The starting design was a 72-residue helical minibinder directed at a JAB1/MPN/MOV34 metalloenzyme domain-containing protein from Paenibacillus.

Target sequence: MTELHVHDEEIWLDAACAHGLAEQLFLHRPYEACGVLRGNAAAGGMRIETLIPIRNVAPDPLHRFVLDPQAWVQQCLNPLGLLGIFHTHPHTVPAPSEEDLRQLPLFGDLLRIYLISSPDQSGSSILTQAYFIERSAAGDFHLRPARLRMA

Starting binder sequence: MDYEKILDEIEEEFDKLGGGAQPRKVYRKILEMEGPTDEEMQRVIIELLKEVVKEKRERRRRRRRDDDEEEE

A model of the two together, with the target as the first chain:
């Protein structure tokens, strides 16, 4: 095993935010829910402390999300503490769809973290996958799986 | 969609940061556009947002350097 760089950060999720993700998933299904994640970046990791839901205004909310643009811009205008976005997959695994990947350029220069939540196998709780948003050498954005820890 | 309101908010924030001419050039291009698509407006908004975020992050770095220097 190669030694990890000091810049390989873990993502810590406060319990209130994990509950918030579950609430968003189960209250809005079958539609995707979405919003932003705020917190702190420190040595050794990033900590998600606040989950802020934003209305999904996609024309097809069963299969996509579009953050309400006014709410999204207002969050970006306060960039300190703005870490990432989340959205939910009520019926599929918490992995990015092709459409999720196509939308990455909207977020990639502004945000570091991308969370996707789905129902777990029981259907009564959630399964969340975390990703870092990264730009390749060619300039395209992609999602790199990240270690998600409960704080 | 009320893009004019969104652009006004971004310009006001940029002016508070002592912004230069580059964001105003982009803002003027938006004002000269006739019938821009939502995609075109989103791209311009993202470019302006990048400049605001860059400046806010740079201001934070300057404040940290000033705090590390013994001034008071």
């Amino acid at each position: 095993m190669t030694e990890l760089h000091v810049h390989d950060e873990e993502i810590w999720l406060d319990a209130a935010c994990a509950h918030g993700l579950a609430e968003q998933l189960f209250l809005h299904r079958p539609y995707e829910a979405c919003g932003v994640l705020r917190g702190n970046a420190a040595a050794g990791g990033m900590r998600i402390e606040t989950l802020i839901p934003i209305r999904n205004v996609a024309p097809d909310p069963l299969h996509r999300f579009v953050l309400d643009p006014q709410a999204w811009v207002q969050q970006c205008l306060n960039p300190l503490g703005l870490l990432g976005i989340f959205h939910t997959h009520p019926h599929t695994v918490p992995a990015p769809s092709e459409e999720d990947l196509r939308q990455l350029p909207l977020f990639g220069d502004l945000l570091r973290i991308y969370l996707i939540s789905s129902p777990d196998q029981s259907g009564s709780s959630i399964l969340t996958q975390a990703y870092f948003i990264e730009r390749s050498a060619a300039g395209d954005f992609h999602l790199r799986p990240a270690r998600l820890r409960m704080a | 969609m009320d893009y004019e309101k969104i652009l006004d908010e971004i310009e006001e924030e940029f002016d508070k940061l002592g912004g230069g001419a580059q964001p105003r050039k982009v803002y003027r291009k938006i004002l000269e556009m006739e019938g821009p698509t939502d995609e075109e407006m989103q791209r311009v908004i993202i470019e302006l947002l990048k400049e605001v975020v860059k400046e806010k992050r740079e201001r934070r770095r300057r404040r940290r350097r000033d705090d590390d220097e013994e001034e008071e």

The binder lay with its first and third helices across a largely nonpolar surface. From the first helix, Ile6, Ile10 and Glu13 met a target helix bearing Gln70, Val73 and Leu77. The third helix ran from Ile46, against the target's Leu106, through Leu49, against Val73, Cys76 and Leu77, to Val53 and Lys56 beside the target's Pro79. Its Lys50 formed a salt bridge with the target's Asp109.

All structures and changes in binding described here were computed, and none was checked by experiment. Each mutant was compared with the parent sequence, the best design up to that point.

## Mutant 1: positions 52 and 57

The binder's valine 52, which touched the target's Leu77, was changed to tyrosine, and arginine 57, which hydrogen-bonded to the backbone of the target's Leu110, to glutamate. Predicted binding was stronger, and both edits were kept. Tyr52 still lay against Leu77, whereas Glu57 made no lasting contact. The ring may have covered the leucine more fully, although the edits were not tested separately.

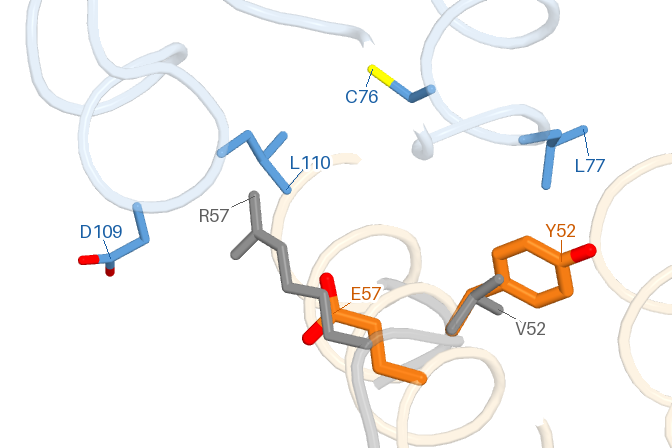
Valine 52 to tyrosine and arginine 57 to glutamate near the target's Leu77 and Leu110, with old side chains in gray, new ones in orange and target residues in blue. Throughout, dashed lines are the polar contacts of just the one model drawn; the text counts only contacts that most of the models share.

## Mutant 2: positions 17 and 49

Leucine 17, without a stable target contact, became arginine, and leucine 49, nestled against the target's Val73, Cys76 and Leu77, became phenylalanine. The pair was predicted to weaken binding greatly and was discarded. The binder could not be placed reliably on the target. Crowding at position 49 was plausible, but the new charge could also have contributed.

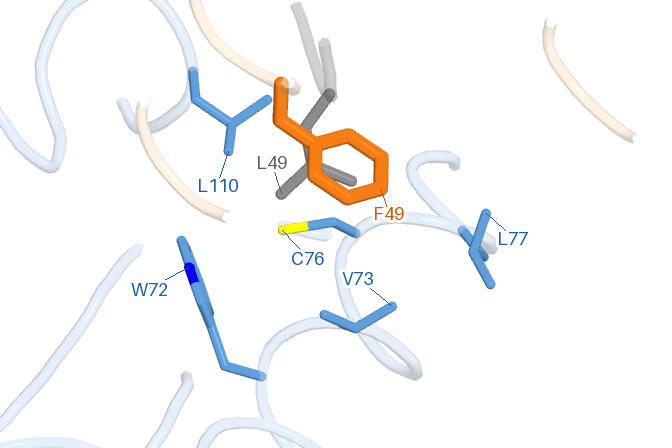
Leucine 49 to phenylalanine beside the target's Val73, Cys76 and Leu77.

## Mutant 3: positions 52 and 53

This mutant changed tyrosine 52 to tryptophan and valine 53 to alanine, residues that had touched the target's Leu77 and Pro79, respectively. It was expected to reduce affinity, and the parent sequence was retained. Its position on the target was uncertain. The indole may have been too large, or alanine too short to reach the proline.

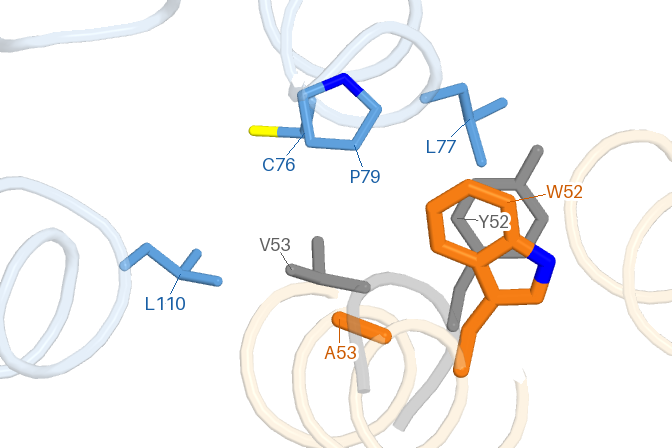
Tyrosine 52 to tryptophan and valine 53 to alanine near the target's Leu77 and Pro79.

## Mutant 4: positions 39, 42 and 64

The binder's edits were glutamate 39 to aspartate, glutamine 42 to methionine and arginine 64 to alanine. Only Gln42 had reached the target, grazing Val66 and Leu106. The combination was computed to be favorable and became the parent sequence. Met42 settled against the target's Pro69, while the other two made no persistent contact. A flexible, nonpolar side chain should suit a proline ring, making methionine the likeliest contributor, though it was not isolated.

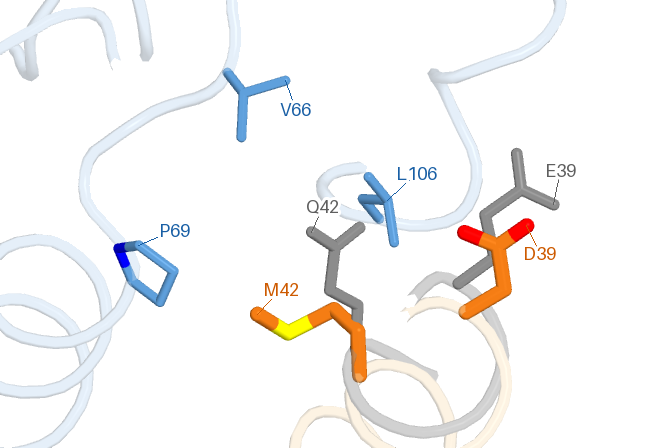
Glutamine 42 to methionine and glutamate 39 to aspartate near the target's Val66, Pro69 and Leu106.

## Mutant 5: positions 6, 28 and 49

Isoleucine 6, against the target's Pro69, Gln70 and Val73, was changed to leucine. It was accompanied by arginine 28 to lysine, away from the interface, and leucine 49 to phenylalanine, at the Val73, Cys76 and Leu77 patch. Predicted binding was much weaker, and none was kept. No dependable arrangement emerged. Since the other edits were conservative, suspicion fell on the phenylalanine shared with mutant 2.

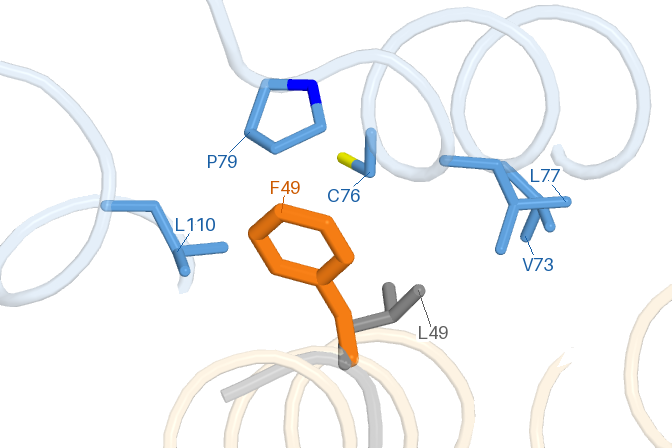
Leucine 49 to phenylalanine among the target's Val73, Cys76, Leu77 and Leu110.

## Mutant 6: position 10

The sole edit was isoleucine 10 to tyrosine, where the binder's first helix touched the target's Val73 and Leu77. This was predicted to diminish binding sharply and was dropped. The complex could not be modelled with confidence. A long, polar-tipped ring probably could not fit where a compact aliphatic group had lain.

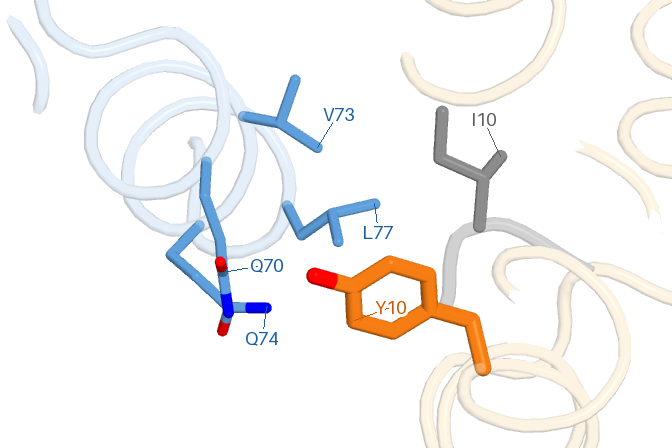
Isoleucine 10 to tyrosine, overlaid on the parent's pose near the target's Val73 and Leu77.

## Mutant 7: position 49

Leucine 49 to phenylalanine was made alone, replacing the side chain that met the target's Val73, Cys76 and Leu77. It was computed to be highly unfavorable and was rejected. Again the binder found no well-defined placement. This edit could therefore account for the losses in mutants 2 and 5, perhaps because a flat ring fitted the patch less well than a branched chain.

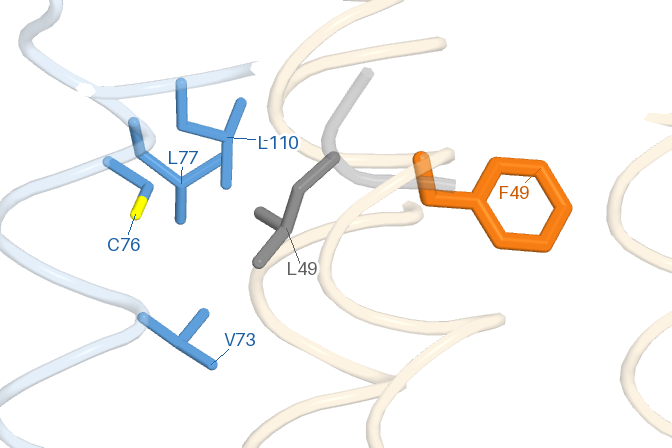
Leucine 49 to phenylalanine, overlaid on the parent's pose by the target's Val73, Cys76 and Leu77.

## Mutant 8: position 46

Isoleucine 46, in contact with the target's Leu106 and Leu110, was changed to methionine. Predicted binding was essentially unchanged, so the parent sequence stood. Met46 touched Trp72 and Leu106, and the binder's Val53 picked up Leu110. The binder's Lys50 exchanged its salt bridge with Asp109 for a hydrogen bond to the Pro105 backbone. These gains and losses apparently balanced.

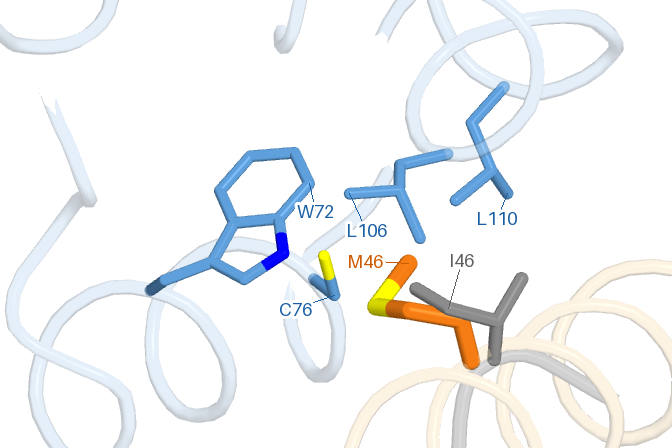
Isoleucine 46 to methionine near the target's Trp72, Leu106 and Leu110.

## Mutant 9: position 49

Here the edit was leucine 49 to lysine, at the contact with the target's Val73, Cys76 and Leu77. It was expected to reduce affinity severely and was not adopted. No trustworthy model of the complex resulted. Burying a charge against nonpolar side chains would probably have cost hydration without supplying a partner.

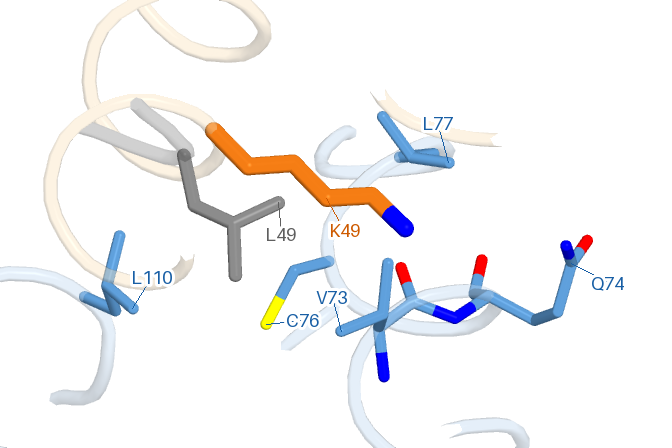
Leucine 49 to lysine, overlaid on the parent's pose beside the target's Val73, Cys76 and Leu77.

## Mutant 10: position 52

Tyrosine 52, which lay against the target's Leu77 and hydrogen-bonded to its backbone, was changed to asparagine. Predicted binding was far weaker, and tyrosine stayed. The binding mode was left unresolved. Asparagine, though able to form hydrogen bonds, presumably lacked the nonpolar surface that both valine and tyrosine had offered Leu77.

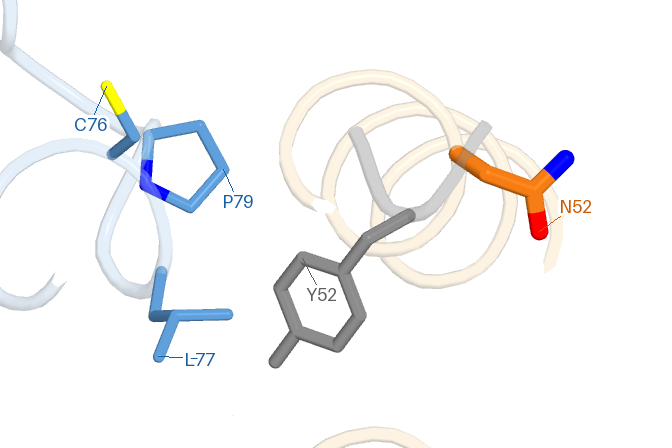
Tyrosine 52 to asparagine, overlaid on the parent's pose near the target's Cys76, Leu77 and Pro79.

## Mutant 11: positions 46 and 71

Isoleucine 46, against the target's Leu106 and Leu110, became threonine, and glutamate 71, in the binder's tail with no regular contact, became aspartate. Together they were predicted to boost binding and were carried forward.

Thr46 kept Leu106 and hydrogen-bonded to the target's Trp72, while Asp71 remained unengaged. The binder's Met42 also reached Trp72, and its Asp39 formed a salt bridge with the target's Arg64. Lys50 shifted from Asp109 to the Pro105 backbone, as it had without benefit in mutant 8. Threonine's hydroxyl, which isoleucine and methionine lack, offered a plausible explanation, although the tail edit could not be excluded.

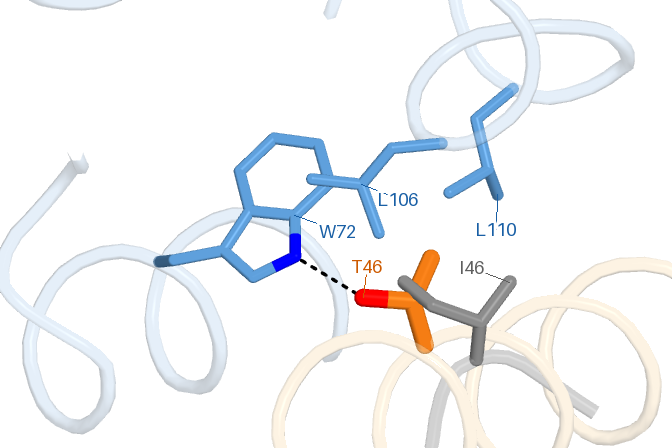
Isoleucine 46 to threonine beside the target's Trp72, Leu106 and Leu110.

## Mutant 12: positions 9, 10 and 49

The edits were glutamate 9 to threonine, isoleucine 10 to threonine and leucine 49 to alanine. Glu9 had hydrogen-bonded to the target's Gln74 and touched Leu77, Ile10 had met Val73, and Leu49 had spanned Val73, Cys76 and Leu77. The set was computed to be strongly unfavorable and was discarded.

Both threonines only brushed the target, and Ala49 reached just Cys76. The binder's Ile45 gained contact with Val73, but the Asp39 salt bridge and the links from Lys50 to Pro105 and Val53 to Leu110 were lost. Shortening these side chains together probably left the central patch poorly covered.

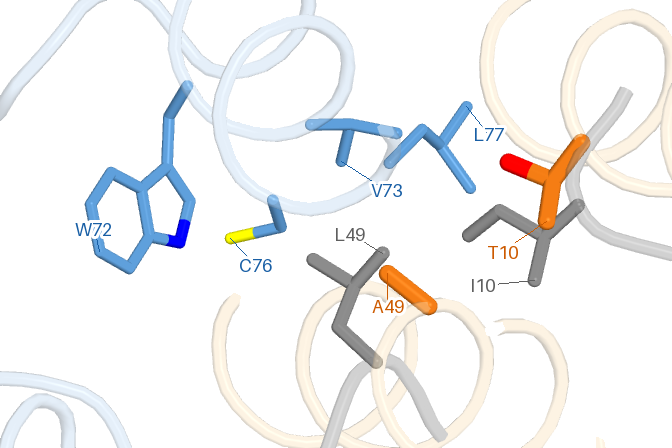
Leucine 49 to alanine and isoleucine 10 to threonine near the target's Val73, Cys76 and Leu77.

## Mutant 13: position 49

Leucine 49, still against the target's Val73, Cys76 and Leu77, was changed to phenylalanine in the current parent sequence. The edit was predicted to weaken binding markedly and was not kept. Phe49 retained Cys76 and Leu77 but lost Val73. The binder's Asp38, Asp39 and Ile45 gained contacts with Val57, Val66 and Val73, respectively, while Tyr52 left Leu77, and Val53 and Lys56 left Pro79. The ring may have tilted the third helix.

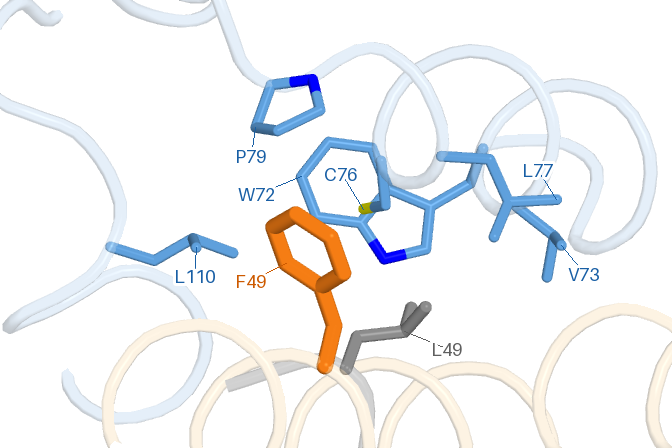
Leucine 49 to phenylalanine with the target's Val73, Cys76, Leu77 and Pro79.

## Mutant 14: positions 10, 13 and 50

This mutant combined isoleucine 10 to histidine, glutamate 13 to glutamine and lysine 50 to arginine. Ile10 had touched the target's Val73 and Glu13 its Leu77, while Lys50 had lain along Leu110 and hydrogen-bonded to the backbone of Pro105 and Gly108. Predicted binding was very much weaker, leaving the parent sequence in place. The model gave no secure placement. A polar ring at position 10 recalled mutant 6, but the other edits could equally have mattered.

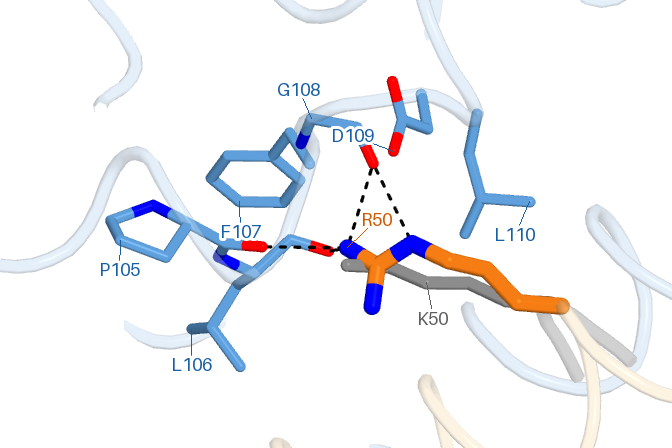
Lysine 50 to arginine near the target's Pro105, Gly108, Asp109 and Leu110.

## Mutant 15: position 38

Aspartate 38, in the binder's third helix and without a lasting target contact, was changed to valine. The edit was expected to enhance affinity and entered the parent sequence. Val38 rested against the target's Pro59 and Val66. Replacing a carboxylate with a small hydrophobic group apparently extended the interface onto these nonpolar loop residues.

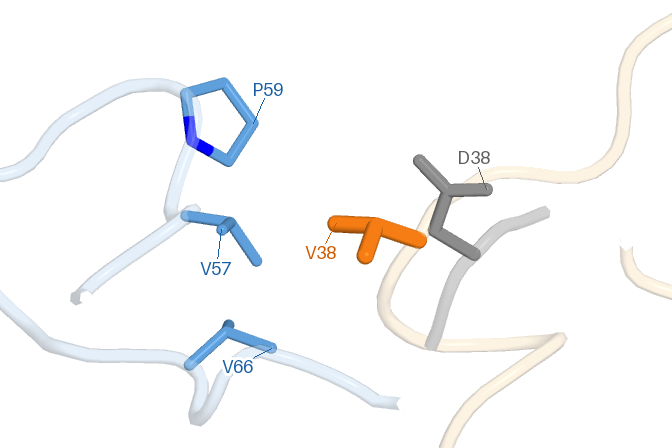
Aspartate 38 to valine beside the target's Val57, Pro59 and Val66.

## Mutant 16: positions 6, 46 and 49

Isoleucine 6 to leucine was combined with threonine 46 to alanine and leucine 49 to phenylalanine. Ile6 had only skimmed the target's Pro69, Gln70 and Val73, Thr46 had hydrogen-bonded to Trp72 and touched Leu106, and Leu49 had occupied its usual patch. The edits were predicted to diminish binding greatly and were rejected. No convincing complex was obtained. Alanine could not form the Trp72 hydrogen bond, but phenylalanine alone might have explained the result.

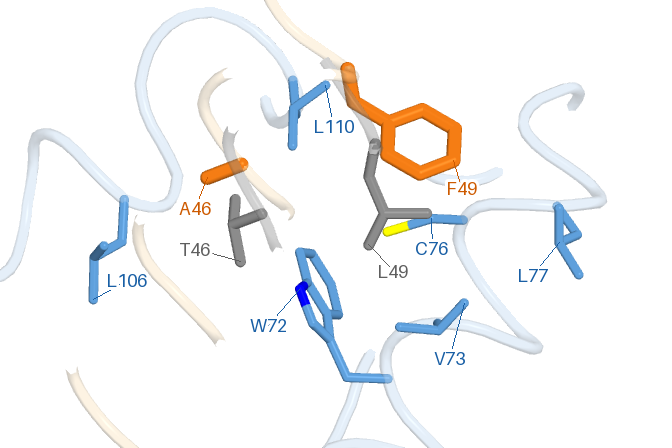
Leucine 49 to phenylalanine and threonine 46 to alanine near the target's Trp72, Val73, Leu77 and Leu106.

## Mutant 17: position 49

Leucine 49 to phenylalanine was made singly in the Val38 background, again at the target's Val73, Cys76 and Leu77. It was computed to be very unfavorable, and leucine remained. Phe49 nevertheless touched the same residues, and the binder's Met42 gained the target's Leu67. The contacts did not explain the loss.

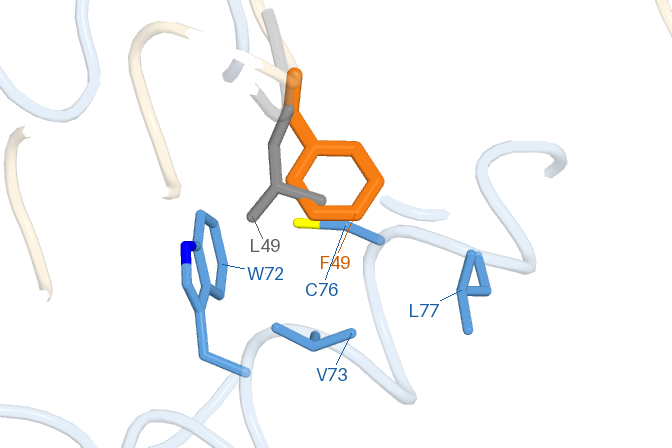
Leucine 49 to phenylalanine against the target's Trp72, Val73, Cys76 and Leu77.

## The final design and the target's preferences

The best design was mutant 15, with a confidently modelled interface and much stronger predicted binding than the starting design. It had acquired Val38, Asp39, Met42, Thr46, Tyr52, Glu57, Ala64 and Asp71.

Final binder sequence: MDYEKILDEIEEEFDKLGGGAQPRKVYRKILEMEGPTVDEMMRVITELLKEYVKEKEERRRRRARDDDEEDE

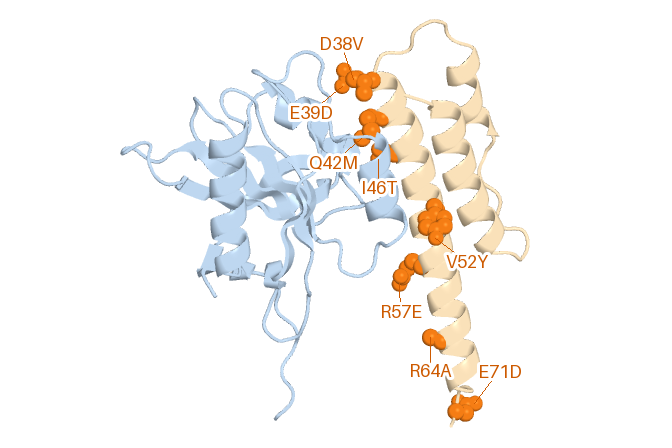
The final complex, with the target in pale blue, the binder in pale orange and side chains that differ from the start as orange spheres.

The predictions favored medium-sized aliphatic side chains over the target's Val73, Cys76 and Leu77, supplied by the binder's Leu49 and Ile10. Beside them, they favored tyrosine at position 52 against Leu77, with Val53 retained over Pro79 and Leu110.

Earlier along the third helix, the favored designs offered nonpolar groups to the target's nonpolar residues, with Val38 at Pro59 and Val66, and Met42 at Pro69 and Trp72. Their polar groups had specific partners: Thr46 with the target's Trp72, Asp39 with its Arg64, and Lys50 and Lys56 with its backbone. Of the retained edits, only Val38 was shown to be favorable on its own.

The predictions argued most clearly against phenylalanine or lysine at position 49, tyrosine at position 10 and asparagine at position 52, and against shrinking several central side chains at once. They favored preserving the fit of the hydrophobic center and adding contacts around its edge.